# Substitutions in a minibinder against a phage tail terminator-like protein

Our target was a phage tail terminator-like protein from Pseudovibrio.

Target sequence: MSENSIYMALGEHLQTLTLPPIIEGIVWAGYPTGAQPENYLYVQMLPNNPVTNSVGGTGGQLRGLWQVDVVLLRAPDKGPYEAREVAEAIRRHYSGQKLYRDGRQIIIPSIPTIAPPLIEGAYITVPVTIEYQSPIYEA

Starting minibinder sequence: MSLEEIIEEAERLLDEEDYDGAVEFFEDLIEEEGPANLFPPTPEGQELQMLYFRARRARRRARARRQ

This is the structural model for those sequences.
């Protein structure tokens, strides 16, 4: 229902970004993907508890995190700097956006957060965390 | 073109090792349809986008071998 409209809006918006050439794939969490590319975005929606008005019925909001992880296979010229360049492109693409889908507005209320690089084996990951909100009309 | 026709044409170009042609085919479709319409965040869109990224990787690798 509304969660899928939010997912589609955020996912469709990502697809309008001209990806830096270093990125070779997008992996949407929860779907089978086959072989992993070396350098990719890992994307997931993390819904949080809705905000509700328990007294006046004045509405509320669906909310959560749209997380886009920049995942690179490390090399001498492919590390934190390169990962952060991709992360910055994603942050710029979502900053201040208002998206519309299925009659709903999705708002990016904050500047997306770029977390410190995580190094796990041969990979470096830079998470980009994007808060979202979507108004709920009271029935 | 249907999704099946797009996949078939992309796979044909890749099989012929016409990587420049395969990338151009996808980029023409992107300009015509828009990237969000061509590659929605669904299993069908993901499959198609994976072919596009494979074509780009193959072109990049082929160009590197010529240098």
């Amino acid at each position: 229902m509304s969660e899928n409209s939010i997912y589609m809006a955020l996912g469709e918006h990502l697809q309008t970004l001209t990806l830096p050439p270093i990125i070779e794939g997008i992996v949407w969490a929860g779907y089978p993907t086959g072989a992993q590319p070396e350098n990719y975005l890992y994307v997931q929606m993390l819904p949080n508890n809705p905000v509700t008005n328990s007294v006046g019925g004045t509405g509320g909001q669906l909310r959560g995190l749209w997380q886009v992880d920049v995942v690179l296979l490390r090399a001498p010229d492919k590390g934190p700097y390169e990962a952060r360049e991709v992360a910055e492109a994603i942050r710029r693409h979502y900053s201040g956006q208002k998206l519309y889908r299925d009659g709903r507005q999705i708002i990016i209320p904050s500047i997306p957060t770029i977390a410190p690089p995580l190094i796990e084996g041969a990979y470096i990951t830079v998470p980009v965390t994007i808060e979202y909100q979507s108004p709920i009309y009271e029935a | 073109m249907s999704l099946e026709e797009i996949i078939e044409e992309a796979e044909r170009l890749l099989d012929e090792e016409d990587y420049d042609g395969a990338v151009e085919f996808f980029e023409d479709l992107i300009e015509e349809e828009g990237p969000a319409n061509l590659f929605p965040p669904t299993p069908e869109g993901q499959e198609l986008q994976m072919l596009y990224f494979r074509a780009r990787r193959a072109r990049r690798r082929a160009r590197a071998r010529r240098q």

Every structure and outcome you will meet here was predicted by computation, and none was measured in an experiment.

## Trial 1: P43A

The predicted outcome of P43A, in the binder's third helix, was no real change in binding. Alanine lay against target Y31 just as proline had, suggesting that this contact did not need the ring. Nearby, binder Q46 gained hydrogen bonds to the backbone of target W28 and Y31, while binder Q49 lost its bond to target Q15. The starting sequence remained our working design.

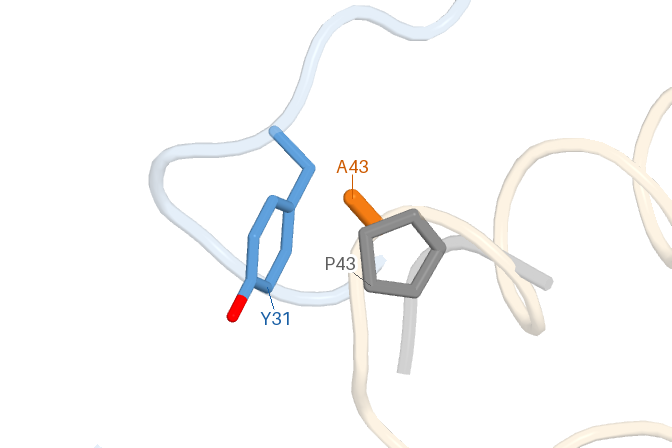
P43A beside target Y31, with the old side chain in gray, the new one in orange and target residues in blue. Each close-up shows one of several predicted models, with close polar atoms joined by dashes; some don't hold up in repeat predictions, and the text doesn't count them.

## Trial 2: P43E, F53I and R57E

For the variant with P43E, F53I and R57E, all in the third helix, the interface was predicted to bind worse. Originally, P43 touched target Y31, F53 covered target L19, E24 and G25, and R57 hydrogen-bonded to the backbone of target E24. The variant could not be placed reliably on the target, so we had no new contacts to inspect and could not single out a cause. We kept none of the three.

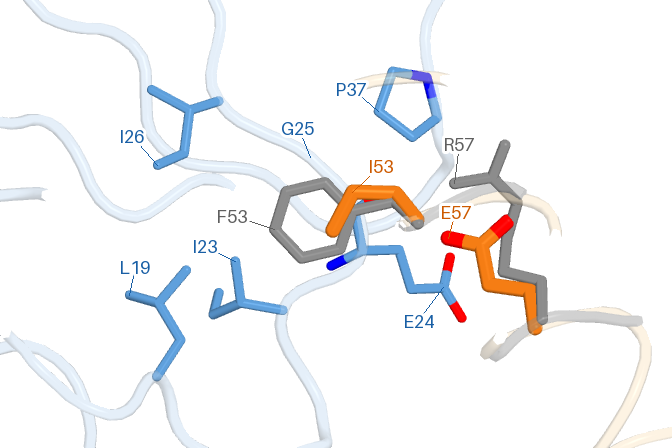
F53I and R57E overlaid on the earlier pose, near target L19, E24, G25 and P37.

## Trial 3: P35E

If P35E were made, binding would probably be compromised. This proline sat in the binder's loop before the third helix, resting on Q15 in a target helix. With glutamate, no convincing pose emerged. Proline restricts the backbone, so a flexible, charged replacement may have cost the loop both its shape and a snug contact. The proline stayed.

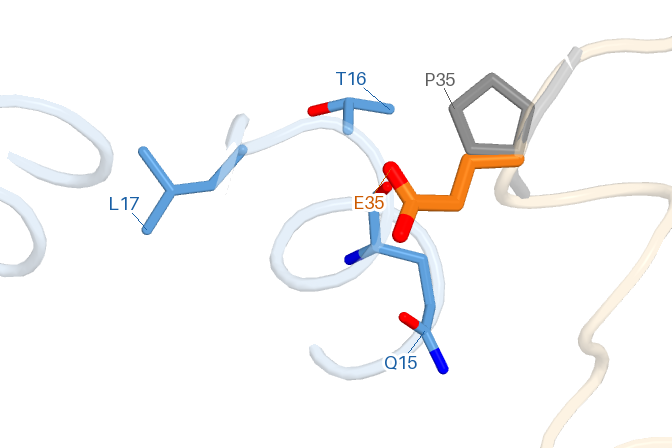
P35E superimposed on the earlier pose, with target Q15, T16 and L17.

## Trial 4: Q49N and F53I

The computed outcome of Q49N with F53I was essentially unchanged binding, although the contacts shifted. Q49 had hydrogen-bonded to target Q15, whereas the shorter asparagine bonded to the backbone of target I26, in a strand. Isoleucine kept the phenylalanine's contacts with target E24 and G25 but gave up L19.

In the binder's loop, F39 and P40 gained backbone hydrogen bonds to target W28. Meanwhile, P41 lost its bond to target Y7 and its contact with G11, and binder T42 left target M8. These gains and losses seemed to cancel, and the working design stood.

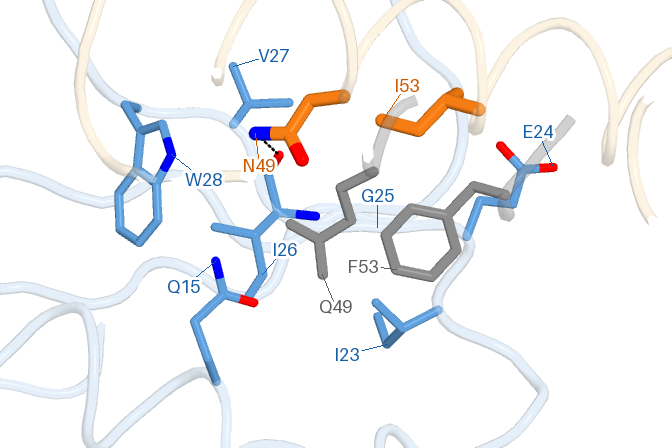
Q49N and F53I among target Q15, E24, G25, I26 and W28.

## Trial 5: P35E and R57M

With P35E and R57M together, the interface was expected to bind worse, and the binding position became uncertain. The substitutions removed the proline resting on target Q15 and replaced the arginine bonded to target E24's backbone with a side chain unable to donate that bond. Since P35E had already been unfavorable alone, we learned little about methionine. Both were dropped.

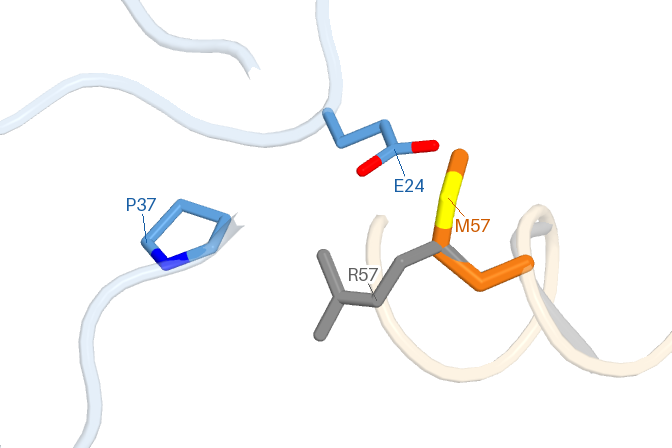
R57M laid onto the earlier pose, beside target E24 and P37.

## Trial 6: A36R, F53E and R56K

Making A36R, F53E and R56K would probably weaken binding. In the working design, loop residue A36 lay against target E12, F53 covered the patch around target G25, and R56 only grazed target P21. The variant had no dependable pose. Perhaps arginine crowded a close contact, or glutamate disliked a site beside target E24, but we could not separate these possibilities. Nothing was carried forward.

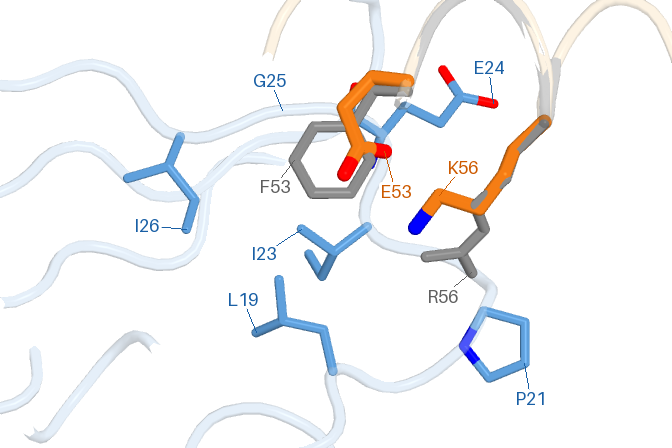
F53E and R56K overlaid on the earlier pose, near target L19, P21, E24 and G25.

## Trial 7: P43E, Q49N and F53I

The predicted outcome of P43E, Q49N and F53I was a gain in binding. We saw the rearrangement from trial 4 again: N49 bonded to target I26's backbone in place of Q15, I53 lay on target E24 and G25, and the binder's loop traded its bond to target Y7 for backbone bonds to W28.

So what differed from that neutral trial? Only P43E, which therefore seemed to help in this setting. Yet glutamate simply rested on target Y31, as proline had, so the contacts did not explain the gain. All three substitutions entered the working design.

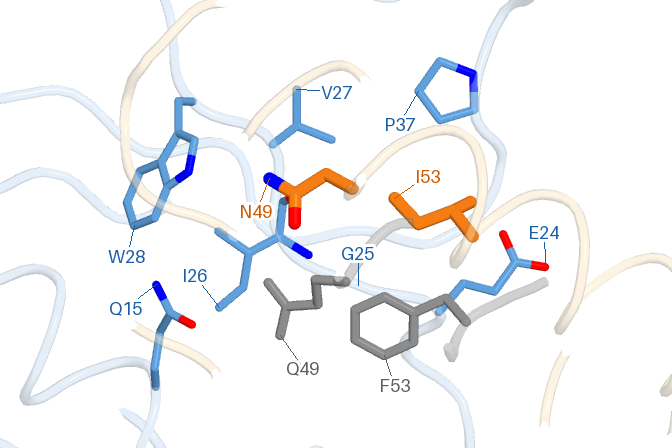
Q49N and F53I with target Q15, E24, G25, I26, W28 and P37.

## Trial 8: Q46F

For the Q46F variant, the modelled interface bound far worse. Q46, in the third helix, had nestled against target V27, W28 and Y31 while hydrogen-bonding to the backbone of W28 and Y31. With phenylalanine, no reliable pose remained. You might expect a ring to suit such aromatic neighbors, but it cannot replace an amide's hydrogen bonds to the backbone. We kept glutamine.

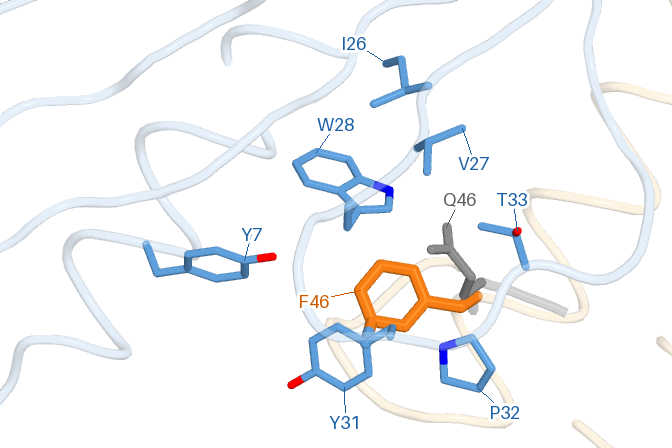
Q46F surrounded by target V27, W28, Y31 and T33.

## Trial 9: Q46I and R57K

If Q46I and R57K were made, binding would probably be severely compromised. Isoleucine again removed the amide that bonded to target W28 and Y31. Lysine preserved the charge of R57, which in the working design formed a salt bridge with target E38 and bonded to the backbone of target Q36. The variant had no trustworthy pose. Given trial 8, losing Q46 was the likelier cause, although lysine was not tested alone. Neither was adopted.

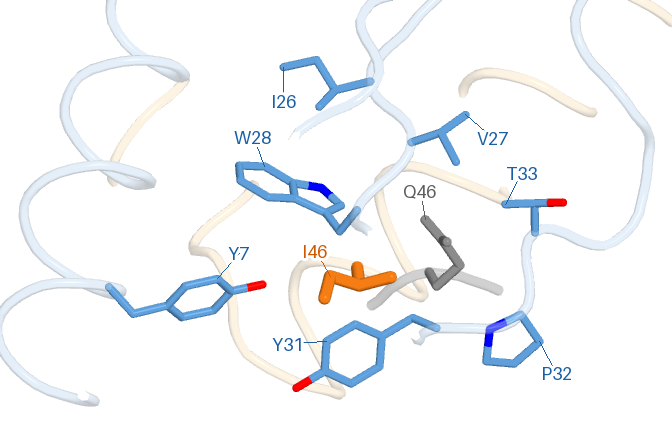
Q46I near target V27, W28, Y31 and T33.

## Trial 10: P40F and I53R

The computed outcome of P40F with I53R was a large loss of binding, with no clear placement on the target. P40 had made a backbone hydrogen bond to target W28, and I53 had sat on target E24 and G25. Phenylalanine may have reshaped the loop, or the long, charged arginine may have fitted poorly where isoleucine lay close to the target's backbone. Either could account for the result, and we discarded both.

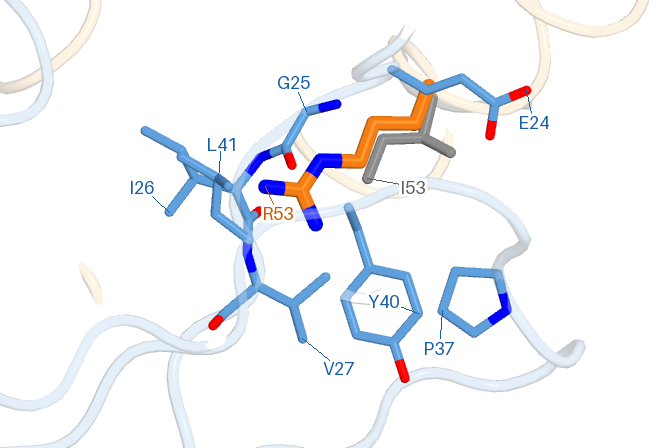
I53R superimposed on the earlier pose, near target E24, G25, V27 and P37.

## Trial 11: T42S and Y52F

For the variant with T42S and Y52F, the interface was predicted to bind better. These were small chemical changes, removing a methyl group in the loop and a hydroxyl in the third helix. Serine, like threonine, only brushed target Y31, and neither aromatic residue at binder position 52 made a consistent target contact. However, binder P35 gained a backbone hydrogen bond to target Q15. That suggested an indirect effect on how the loop settled, which we could not assign to either substitution. Both joined the working design.

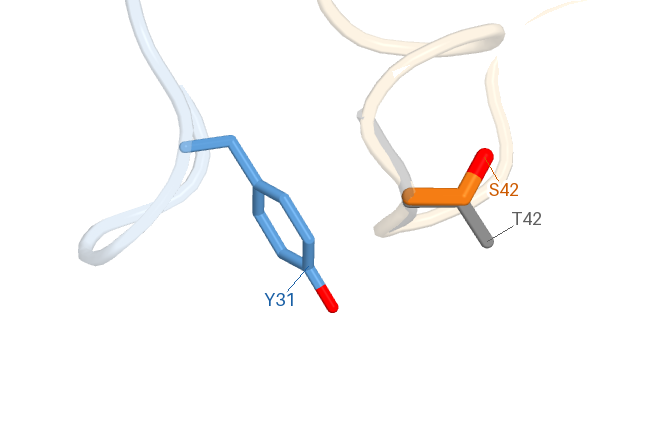
T42S beside target Y31.

## Trial 12: R57E

If R57E were made in this working design, binding would probably be greatly improved. Arginine had touched target E24 and E38, forming a salt bridge with E24. Glutamate brought a negative charge close to both, which would ordinarily be unfavorable, but it lay against E38 and hydrogen-bonded to that residue's backbone. Binder I53 shifted from target E24 to P37, and binder R56 lost its bond to the E24 backbone.

The new backbone bond may have helped, and the binder's neighboring arginines may have offset the repulsion, though the contacts did not fully explain so large a gain. Remember that R57E was also in the unfavorable trial 2, which lacked Q49N, T42S and Y52F, so its value appeared to depend on context. We carried it forward.

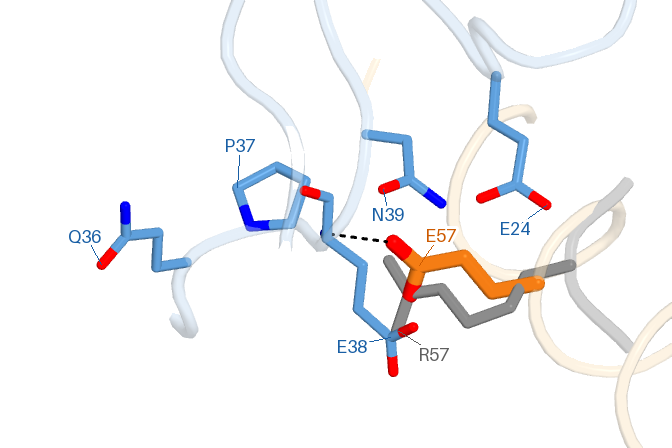
R57E with target E24, Q36, P37, E38 and N39.

## Trial 13: P41W

The expected outcome of P41W was a large loss of binding. This loop proline had tucked against target Y7, M8 and W28, with a backbone hydrogen bond to target Y31. The tryptophan variant found no convincing pose. Its large ring system may have been too bulky for the site, and it also gave up proline's restraint on the backbone. We retained P41.

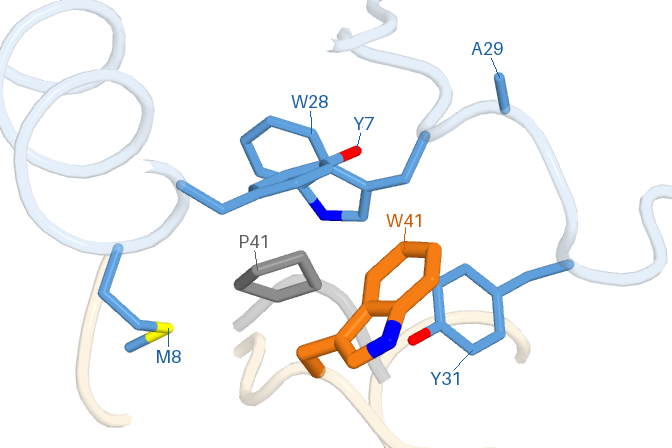
P41W laid onto the earlier pose, among target Y7, M8, W28 and Y31.

## Trial 14: P41V

With P41V, the interface was also predicted to bind far worse, again without a reliable pose. Valine is nonpolar and close to proline in size, so bulk alone could not explain both results. More likely, proline's ring both fitted against target Y7, M8 and W28 and shaped the loop for its backbone bonds. The working design was unchanged.

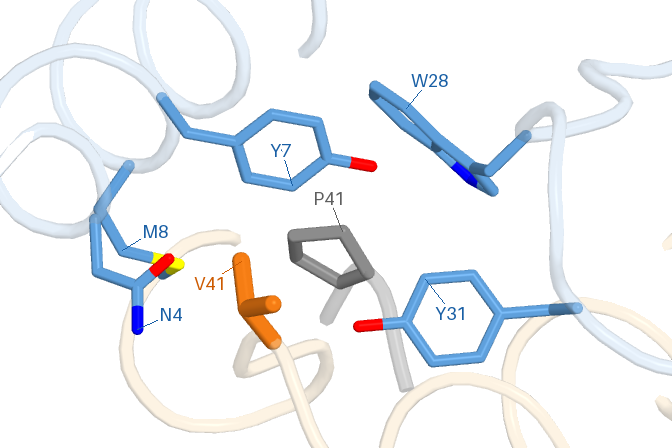
P41V next to target Y7, M8, W28 and Y31.

## Trial 15: S42I and I53F

Making S42I and I53F would probably weaken binding a great deal. Here we did have a pose to examine. Isoleucine at 42 brushed target M8 and Y31, where serine had brushed W28 and Y31. Phenylalanine at 53 kept contact with target P37 but exchanged G25 for E24.

The binder's loop slipped toward its starting arrangement. P41 regained its bond to target Y7 and contact with G11, while P35 lost its backbone bond to target Q15, and F39 and P40 lost theirs to target W28. Extra bulk at either substituted position may have caused that shift. We kept neither.

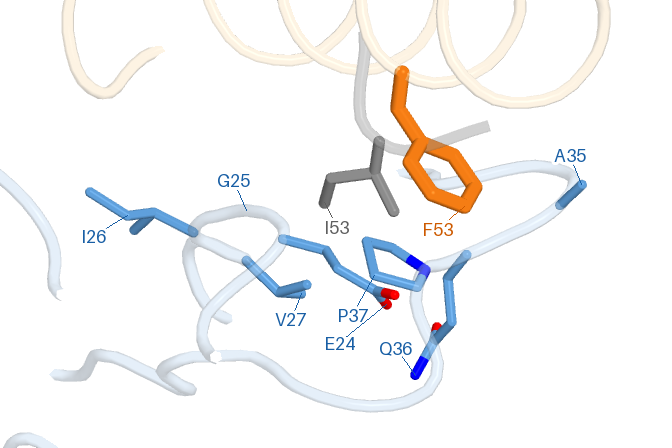
I53F near target E24, G25, V27 and P37.

## Trial 16: P35D and A36Q

The predicted outcome of P35D with A36Q was a large loss of binding, and the pose became uncertain. P35 had both rested on target Q15 and bonded to it through the backbone, while A36 lay against target E12. Aspartate, like glutamate earlier, replaced the rigid ring with an acid, although the larger glutamine at binder position 36 may also have contributed. Both were rejected.

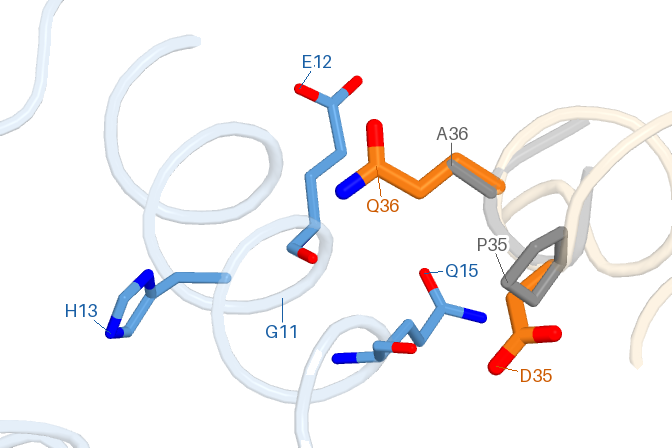
P35D and A36Q overlaid on the earlier pose, beside target G11, E12, H13 and Q15.

## The final design and what this target wants

The best design came from trial 12 and carried T42S, P43E, Q49N, Y52F, F53I and R57E. Its interface was modelled with confidence, and it was predicted to bind far better than the starting design.

Final sequence: MSLEEIIEEAERLLDEEDYDGAVEFFEDLIEEEGPANLFPPSEEGQELNMLFIRAREARRRARARRQ

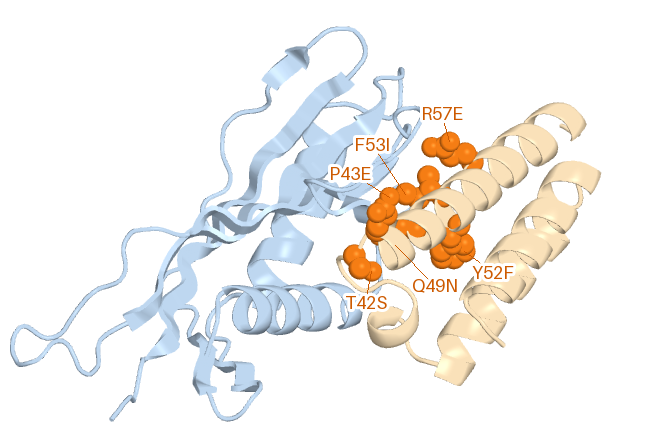
The whole final complex, with the target in pale blue, the binder in pale orange and side chains that differ from the start as orange spheres.

So what should you take away? The predictions favored a proline-shaped binder loop, with P35 on target Q15, a small A36 against target E12, and P41 tucked against target Y7, M8 and W28. They favored seating that loop so that the backbone of F39 and P40 could bond to target W28.

Along the third helix, they favored side chains that hydrogen-bonded to the target's backbone: Q46 to W28 and Y31, N49 to I26, R56 to I23, and E57 to E38. Nonpolar M50 lay on target T33 and P37, and I53 on target G25 and P37. Binder R60 formed salt bridges with target E24 and E38, and R61 with E38, although neither arginine was varied. E43 and the pairing of S42 with F52 also helped, for less evident reasons.

The predictions argued against replacing P35 or P41 and against hydrophobic residues at 46. More tentatively, because these came in combinations, they disfavored charge at 53 and added bulk at 36, 40, 42 or 53. Finally, they cautioned against choosing by charge alone: beside this target's acidic loop residues, a glutamate that reached the backbone, with arginines nearby, was preferred to the original arginine.